Designing a minibinder against an Alcanivoracaceae flagellar protein

The target is a flagellar protein from Alcanivoracaceae, possibly a single domain of it.

Target sequence: MTDATDARDGKAVSPERVLVAYELLLTRSLRMLASARAQDWDALVDEQTRYVMEVEWLARHEQSVALPLDAVERKAVLLARMLENEREVRACLTARRDELGQLLGTSMRQRELGRAYRPRRPLPVDIHPLFDPDKP

Starting binder: MSDRERREERAAEELAAIAALLFGQRDILALFGPEEDVEELTELIPDFLEFFYDYEAEQRARERARRRR

Predicted complex (target, then binder):
């Protein structure tokens, strides 16, 4: 029988272990950015999955650790750099989305604008020549 | 399958991967990211899904037109 005082996972988390986790996150964020710039989405998915696992570990364990001031300062530096890398990954993702939208033709672009193919005043029928159920 | 249709299919698969990556980014930022970035992603993902659904509707329309021919 095991109770809550059992020395299982998540015990003995040190300020050093927390900083190692943040250092690892920064390293992974740099790999994620390299993958995003190469448009290697399979690699990015793999790195992001590991990144999420480490973020979840920190969210679960960090609040049980009192960081000394120098560790708090180091964490702030690491977190700021990770967030910079995340913003650049997001920029790569959205830029590629826009590029692919252009490649996939005007229908996707028209939906984004809300009015690109349809006049403001609707036509009497909603017709593309191949999609007119009322009139051939 | 034509070369154009193959390119479009790969592009759609790539868009789906990008959507999944954006969902993951939102989950990360919700844990300790700036609220502004979380809000940006929260608004971006529904627009992305609508964009993708419009692509799927266009593909269904093209298939229907092809079968009528």
């Amino acid at each position: 029988m095991t109770d809550a005082t059992d020395a299982r996972d998540g015990k003995a988390v040190s300020p050093e272990r927390v900083l190692v986790a943040y250092e690892l996150l920064l390293t992974r964020s740099l790999r994620m950015l390299a993958s995003a710039r190469a448009q290697d989405w399979d690699a990015l998915v793999d790195e992001q999955t590991r990144y999420v696992m480490e973020v979840e570990w920190l969210a679960r364990h960090e609040q049980s650790v009192a960081l000394p001031l120098d560790a708090v300062e180091r964490k702030a530096v690491l977190l700021a750099r990770m967030l910079e890398n995340e913003r650049e990954v997001r920029a790569c993702l959205t830029a590629r989305r826009d590029e692919l939208g252009q490649l996939l033709g005007t229908s996707m672009r028209q939906r984004e604008l809300g009015r690109a193919y349809r006049p403001r005043r609707p036509l009497p029928v909603d017709i593309h020549p191949l999609f007119d159920p009322d009139k051939p | 399958m034509s070369d154009r249709e193959r390119r479009e299919e790969r592009a759609a698969e790539e868009l789906a991967a990008i959507a999944a990556l954006l969902f993951g980014q939102r989950d990360i930022l919700a844990l300790f990211g700036p609220e502004e970035d979380v809000e940006e992603l929260t608004e971006l993902i529904p627009d992305f899904l609508e964009f993708f659904y419009d692509y799927e509707a266009e593909q269904r329309a093209r298939e229907r037109a092809r079968r009528r021919r």

Every structure and every effect on binding described here comes from computation, not experiment.

The first trial, L31V+E58I, has no predicted effect on binding. Valine in the binder's first helix rests on target Val55 just as leucine does, while Ile58, in the second helix, only grazes target Leu104. Neither adds much nonpolar contact, so the starting design remains the parent, the best design so far and the one each trial edits.

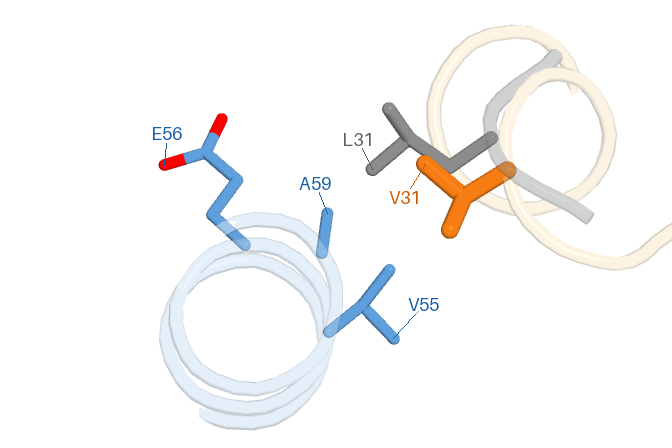
L31V beside target Val55, Glu56 and Ala59, with the old side chain gray, the new one orange and target residues blue. Throughout, dashed lines are the polar contacts of just the one model drawn; the text goes by what most predictions agree on, which may be fewer bonds.

The model suggests that L41F+E50V leaves affinity where it was. Phenylalanine takes over the packing of binder Leu41 against target Arg90. Valine gives up the salt bridge from binder Glu50 to target Arg111, so that bridge is either dispensable or compensated. The parent stays.

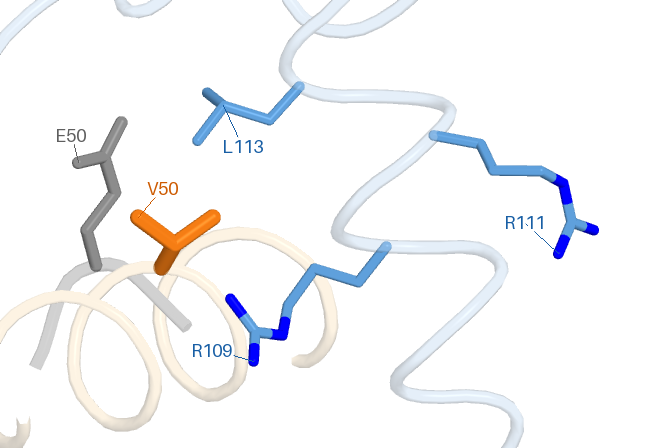
E50V near target Arg109, Arg111 and Leu113.

Our model suggests that A61F does not affect recognition of the target. Binder Ala61, late in the second helix, has no stable partner, whereas phenylalanine reaches target Tyr117 in a shifted pose. This peripheral aromatic contact apparently earns nothing, and the edit is dropped.

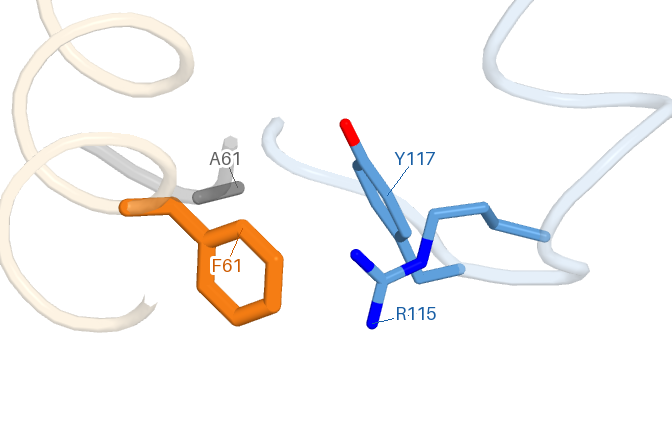
A61F with target Arg115 and Tyr117, the old binder superposed on the new pose.

For L31M+E50P, the prediction is no change from the parent. Methionine is another greasy side chain that can lie on target Val55. Proline, usually unwelcome in a helix, removes the binder's bridge to target Arg111, strengthening the impression that Glu50 contributes little. Neither edit is kept.

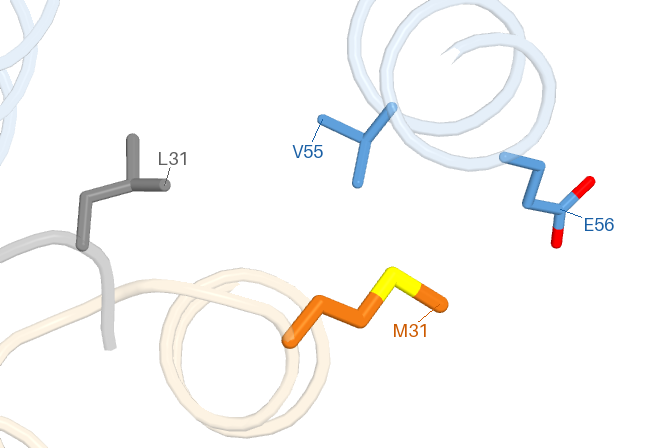
L31M with target Val55 and Glu56, the old binder superposed on the new pose.

The L15R+I18W variant should bind far less tightly than the parent, according to the model. In the parent's first helix, Leu15 lies against target Arg97 and Leu100, and Ile18 against target Trp41, Leu93 and Arg96. The variant cannot be placed reliably, so there are no new contacts to read. A positive charge beside target arginines could be responsible, as could an indole too large for the space. The pair is discarded.

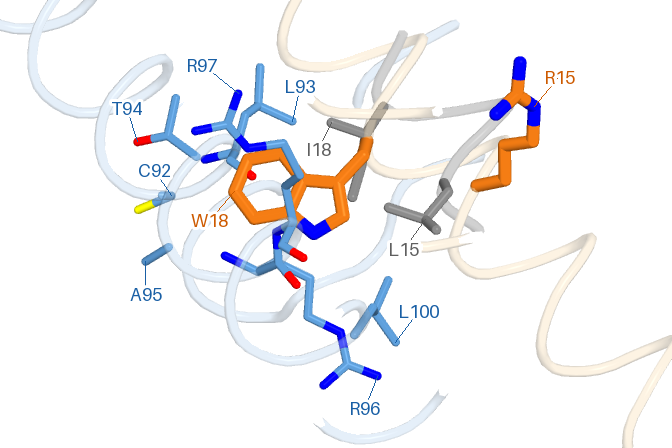
L15R+I18W superposed on the parent's pose, near target Leu93, Arg96, Arg97 and Leu100.

A65V has no predicted effect on binding. Position 65 is near the binder's C-terminus, where neither alanine nor valine holds a lasting contact with the target. The parent is unchanged.

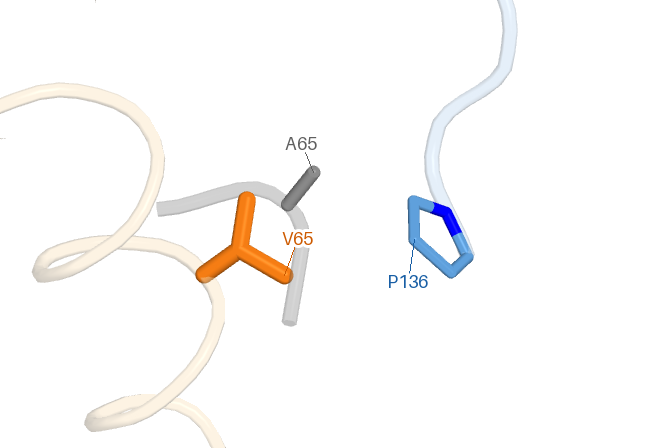
A65V and target Pro136, the old binder superposed on the new pose.

The model suggests that D27R+L31I leaves affinity higher than before. Binder Asp27 has no consistent partner, but arginine extends from the first helix to lie on target Val52 and pair with target Glu56. Ile31 keeps the contact with target Val55. The charge reversal is the likelier cause, since valine and methionine at 31 accompany no gain, although it is never tested alone. This variant becomes the parent.

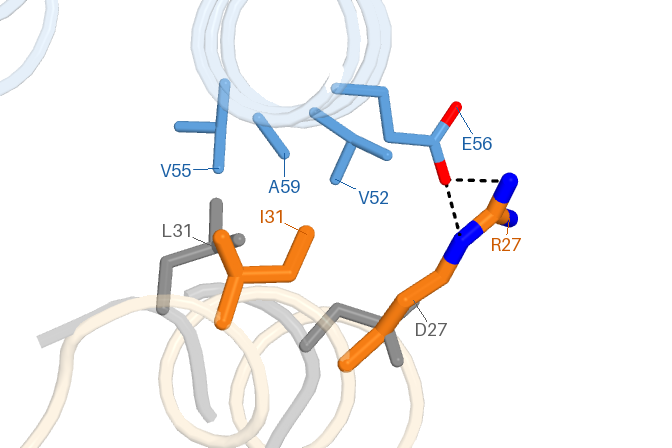
D27R+L31I with target Val52, Val55, Glu56 and Ala59, the old binder superposed on the new pose.

Our model suggests that L21F+F32Y leaves recognition unaffected. Binder Phe21 holds on to target Leu44, Gln48 and Leu93 but trades Trp41 and Val45 for Val89. At the end of the same helix, Tyr32 leaves target Leu79 and Met82 for Leu83 and hydrogen-bonds to Glu86. These look like even exchanges, and neither is adopted.

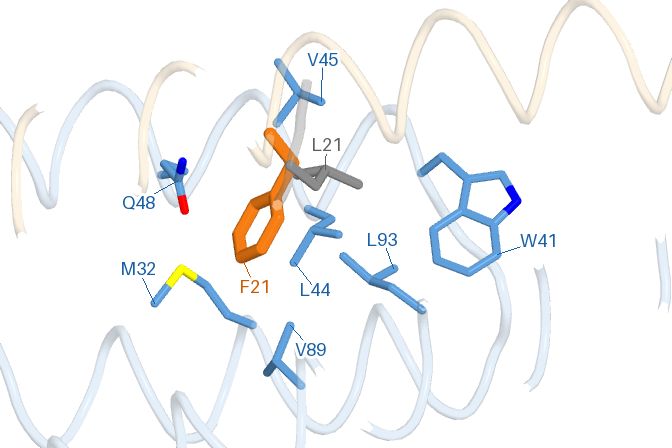
L21F among target Trp41, Leu44, Val45, Gln48, Val89 and Leu93.

For L21I, the prediction is again no change from the parent. The isomer covers nearly the same hydrophobic patch, target Trp41, Leu44, Val45 and Leu93, while binder Gln25 switches its hydrogen bond from target Gln48 to Arg90. With no net gain, Leu21 stays.

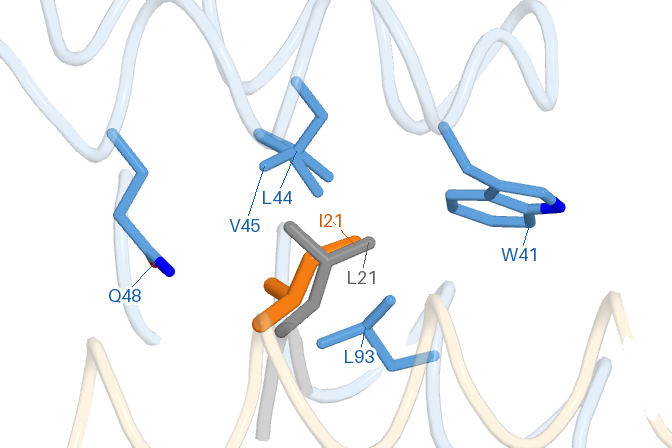
L21I among target Trp41, Leu44, Val45, Gln48 and Leu93.

The R4L+I28L variant is expected to bind less tightly than the parent. Neither residue at binder position 4 engages the target steadily. Leu28 keeps target Tyr51 and Val52 but moves from Gln48 toward Val55, and binder Gln25 loses its bond to target Gln48. That bond also goes with L21I at no cost, so the contacts explain little. Position 28 may prefer a β-branched residue, but the edits cannot be separated, and both are dropped.

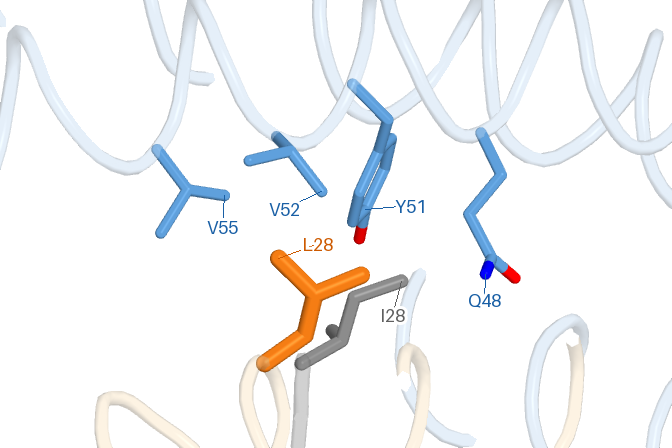
I28L against target Gln48, Tyr51, Val52 and Val55.

A11D+F51L is predicted to favor binding. Binder Ala11 touches target Leu104; in the shifted pose, aspartate instead forms a salt bridge with target Arg96 and contacts Leu100. In the second helix, the smaller Leu51 leaves target Leu104 and Met108 to settle against Arg97, Leu100 and Gly101. Binder Tyr55 also gains a hydrogen bond to the backbone of target Leu100. Charge pairing and a closer fit may both contribute, and the pair goes into the parent.

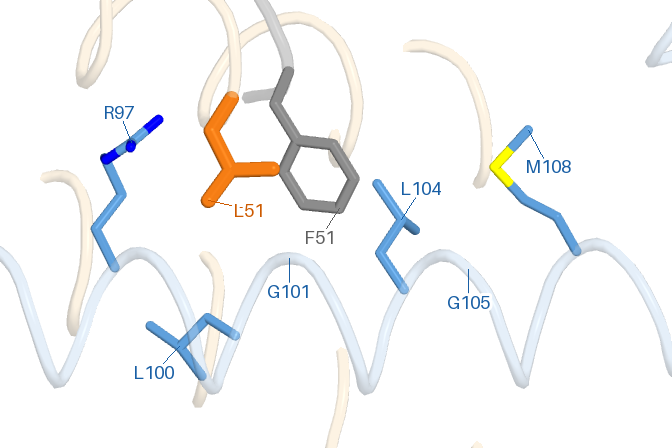
F51L with target Arg97, Leu100, Gly101, Leu104 and Met108.

The model suggests that Y55Q+R64K leaves affinity lower than before. Binder Tyr55 combines that backbone hydrogen bond with packing on target Leu100 and Leu104; glutamine loses all of this and meets target Met108 instead. Binder position 64 is free of stable contacts either way, so the missing tyrosine is the more plausible cause. The parent stands.

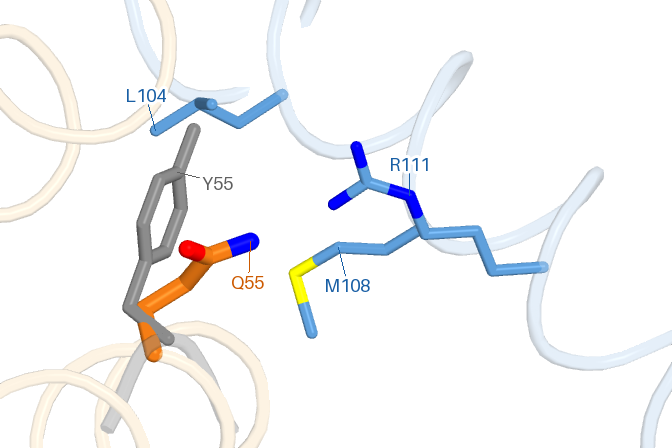
Y55Q with target Leu104, Met108 and Arg111, the old binder superposed on the new pose.

Our model suggests that E14K+L44E hinders recognition. Binder Glu14 hydrogen-bonds to target Trp41 and pairs with Arg96. Lysine still touches the tryptophan and finds target Asp42, but gives up both original polar links. In the second helix, Leu44 lies along target Arg90, whereas glutamate only brushes it and forms no salt bridge despite the complementary charge. Either loss could matter, and neither edit is retained.

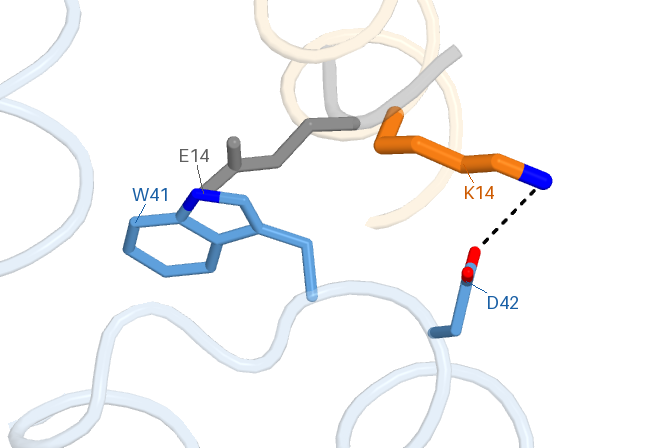
E14K with target Trp41 and Asp42, the old binder superposed on the new pose.

For F32H+F48Y, the prediction is no change from the parent. Binder His32 keeps target Val55 and Leu79 and, like tyrosine earlier, exchanges Met82 for a hydrogen bond to Glu86. Binder Tyr48 stays on target Arg97 but loses Leu93. More polar rings seem tolerated without being useful, so both phenylalanines remain.

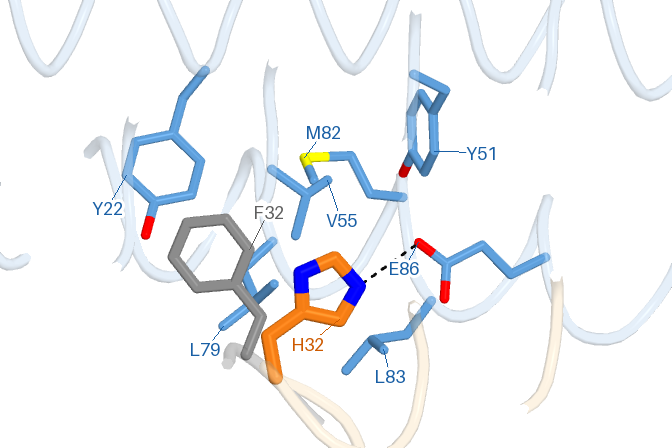
F32H among target Tyr51, Val55, Leu79, Met82, Leu83 and Glu86.

The G33A+Y55A variant is expected to bind far less tightly than the parent, and yields no trustworthy pose. Alanine at binder position 55 can supply neither the ring nor the hydroxyl that tyrosine offers target Leu100 and Leu104, consistent with the glutamine result. Binder Gly33 only skims target Leu83, but it sits in the loop between the helices, where its backbone freedom may be needed. The parent keeps both residues.

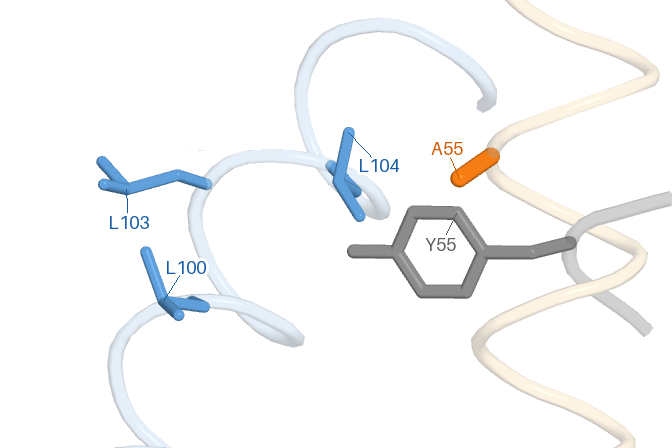
Y55A near target Leu100, Leu103 and Leu104.

L41T is favorable for binding in the model. Binder Leu41, early in the second helix, hardly reaches target Arg90, while threonine both packs against it and hydrogen-bonds to it. This single edit can take the credit. The hydroxyl probably makes the difference, since phenylalanine here offered packing alone and accompanied no gain. Thr41 joins the parent.

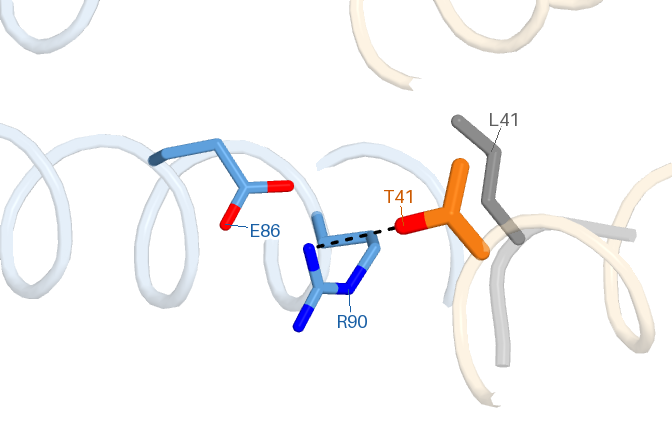
L41T beside target Glu86 and Arg90.

The model suggests that L21I+I28V leaves affinity higher than before. Binder Ile21 packs on the same target residues as leucine, Leu44, Val45, Gln48 and Leu93, though the backbone hydrogen bond to Gln48 goes. Val28, like isoleucine in this parent, sits on target Tyr51, Val52 and Val55, and binder Gln25 gains packing on target Arg90. Such similar contacts leave the gain largely unexplained. L21I alone was neutral in an earlier parent, so the smaller valine, the combination or the new background may be responsible. Both edits are carried forward.

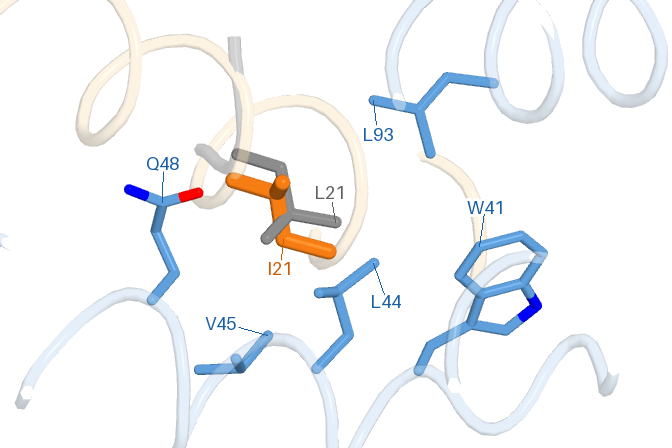
L21I with target Trp41, Leu44, Val45, Gln48 and Leu93.

Our model suggests that A17K+P34T greatly hinders recognition. Where binder Ala17 only grazes target Trp41 and Val45, lysine packs on both and pairs with Asp42. In the binder's loop, however, threonine abandons proline's packing on target Leu83 and merely brushes Arg87, and binder Gln25 lets go of target Arg90. Losing the proline may disturb the turn, or lysine may crowd the interface despite its salt bridge. Neither is kept.

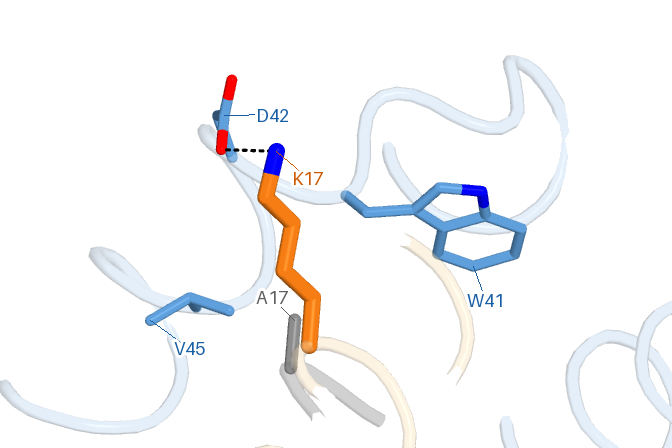
A17K beside target Trp41, Asp42 and Val45.

The best design overall carries A11D+L21I+D27R+I28V+L31I+L41T+F51L. It has a confidently modelled interface and is predicted to bind far better than the start.

Final binder: MSDRERREERDAEELAAIAAILFGQRRVLAIFGPEEDVEETTELIPDFLELFYDYEAEQRARERARRRR

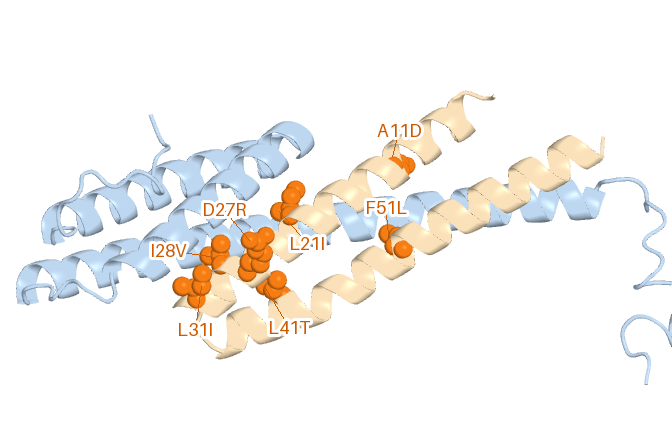
The final complex, with the target pale blue, the binder pale orange and side chains that differ from the start as orange spheres.

The predictions favor a binder that lays moderately sized hydrophobic side chains along the target's helices. Binder Leu15, Ile18, Ile21 and Leu22 cover the surface around target Trp41, Leu44, Leu93 and Leu100, while Val28, Ile31 and Phe32 gather around target Val55. Position 31 accepts several nonpolar residues and 32 several aromatic ones. On the second helix, the favored residues are leucine at 51 and tyrosine at 55, against target Leu100 and its neighbors.

Around this core, the predictions favor polar partners matched to the target's charges: binder Asp11 and Glu14 for target Arg96, binder Arg27 for target Glu56, and binder Gln25, Asp37, Glu40 and Thr41 around target Arg90. Of the retained edits, only Thr41 shows a benefit in isolation.

The changes to avoid, all inferred from paired edits, are replacing binder Tyr55, altering loop residues Gly33 and Pro34, putting positive charge at 14, 15 or 17, and introducing tryptophan at 18, leucine at 28 or glutamate at 44. New salt bridges to target Asp42 do not rescue predicted binding, and extra hydrophobic bulk near the binder's C-terminus brings no computed gain.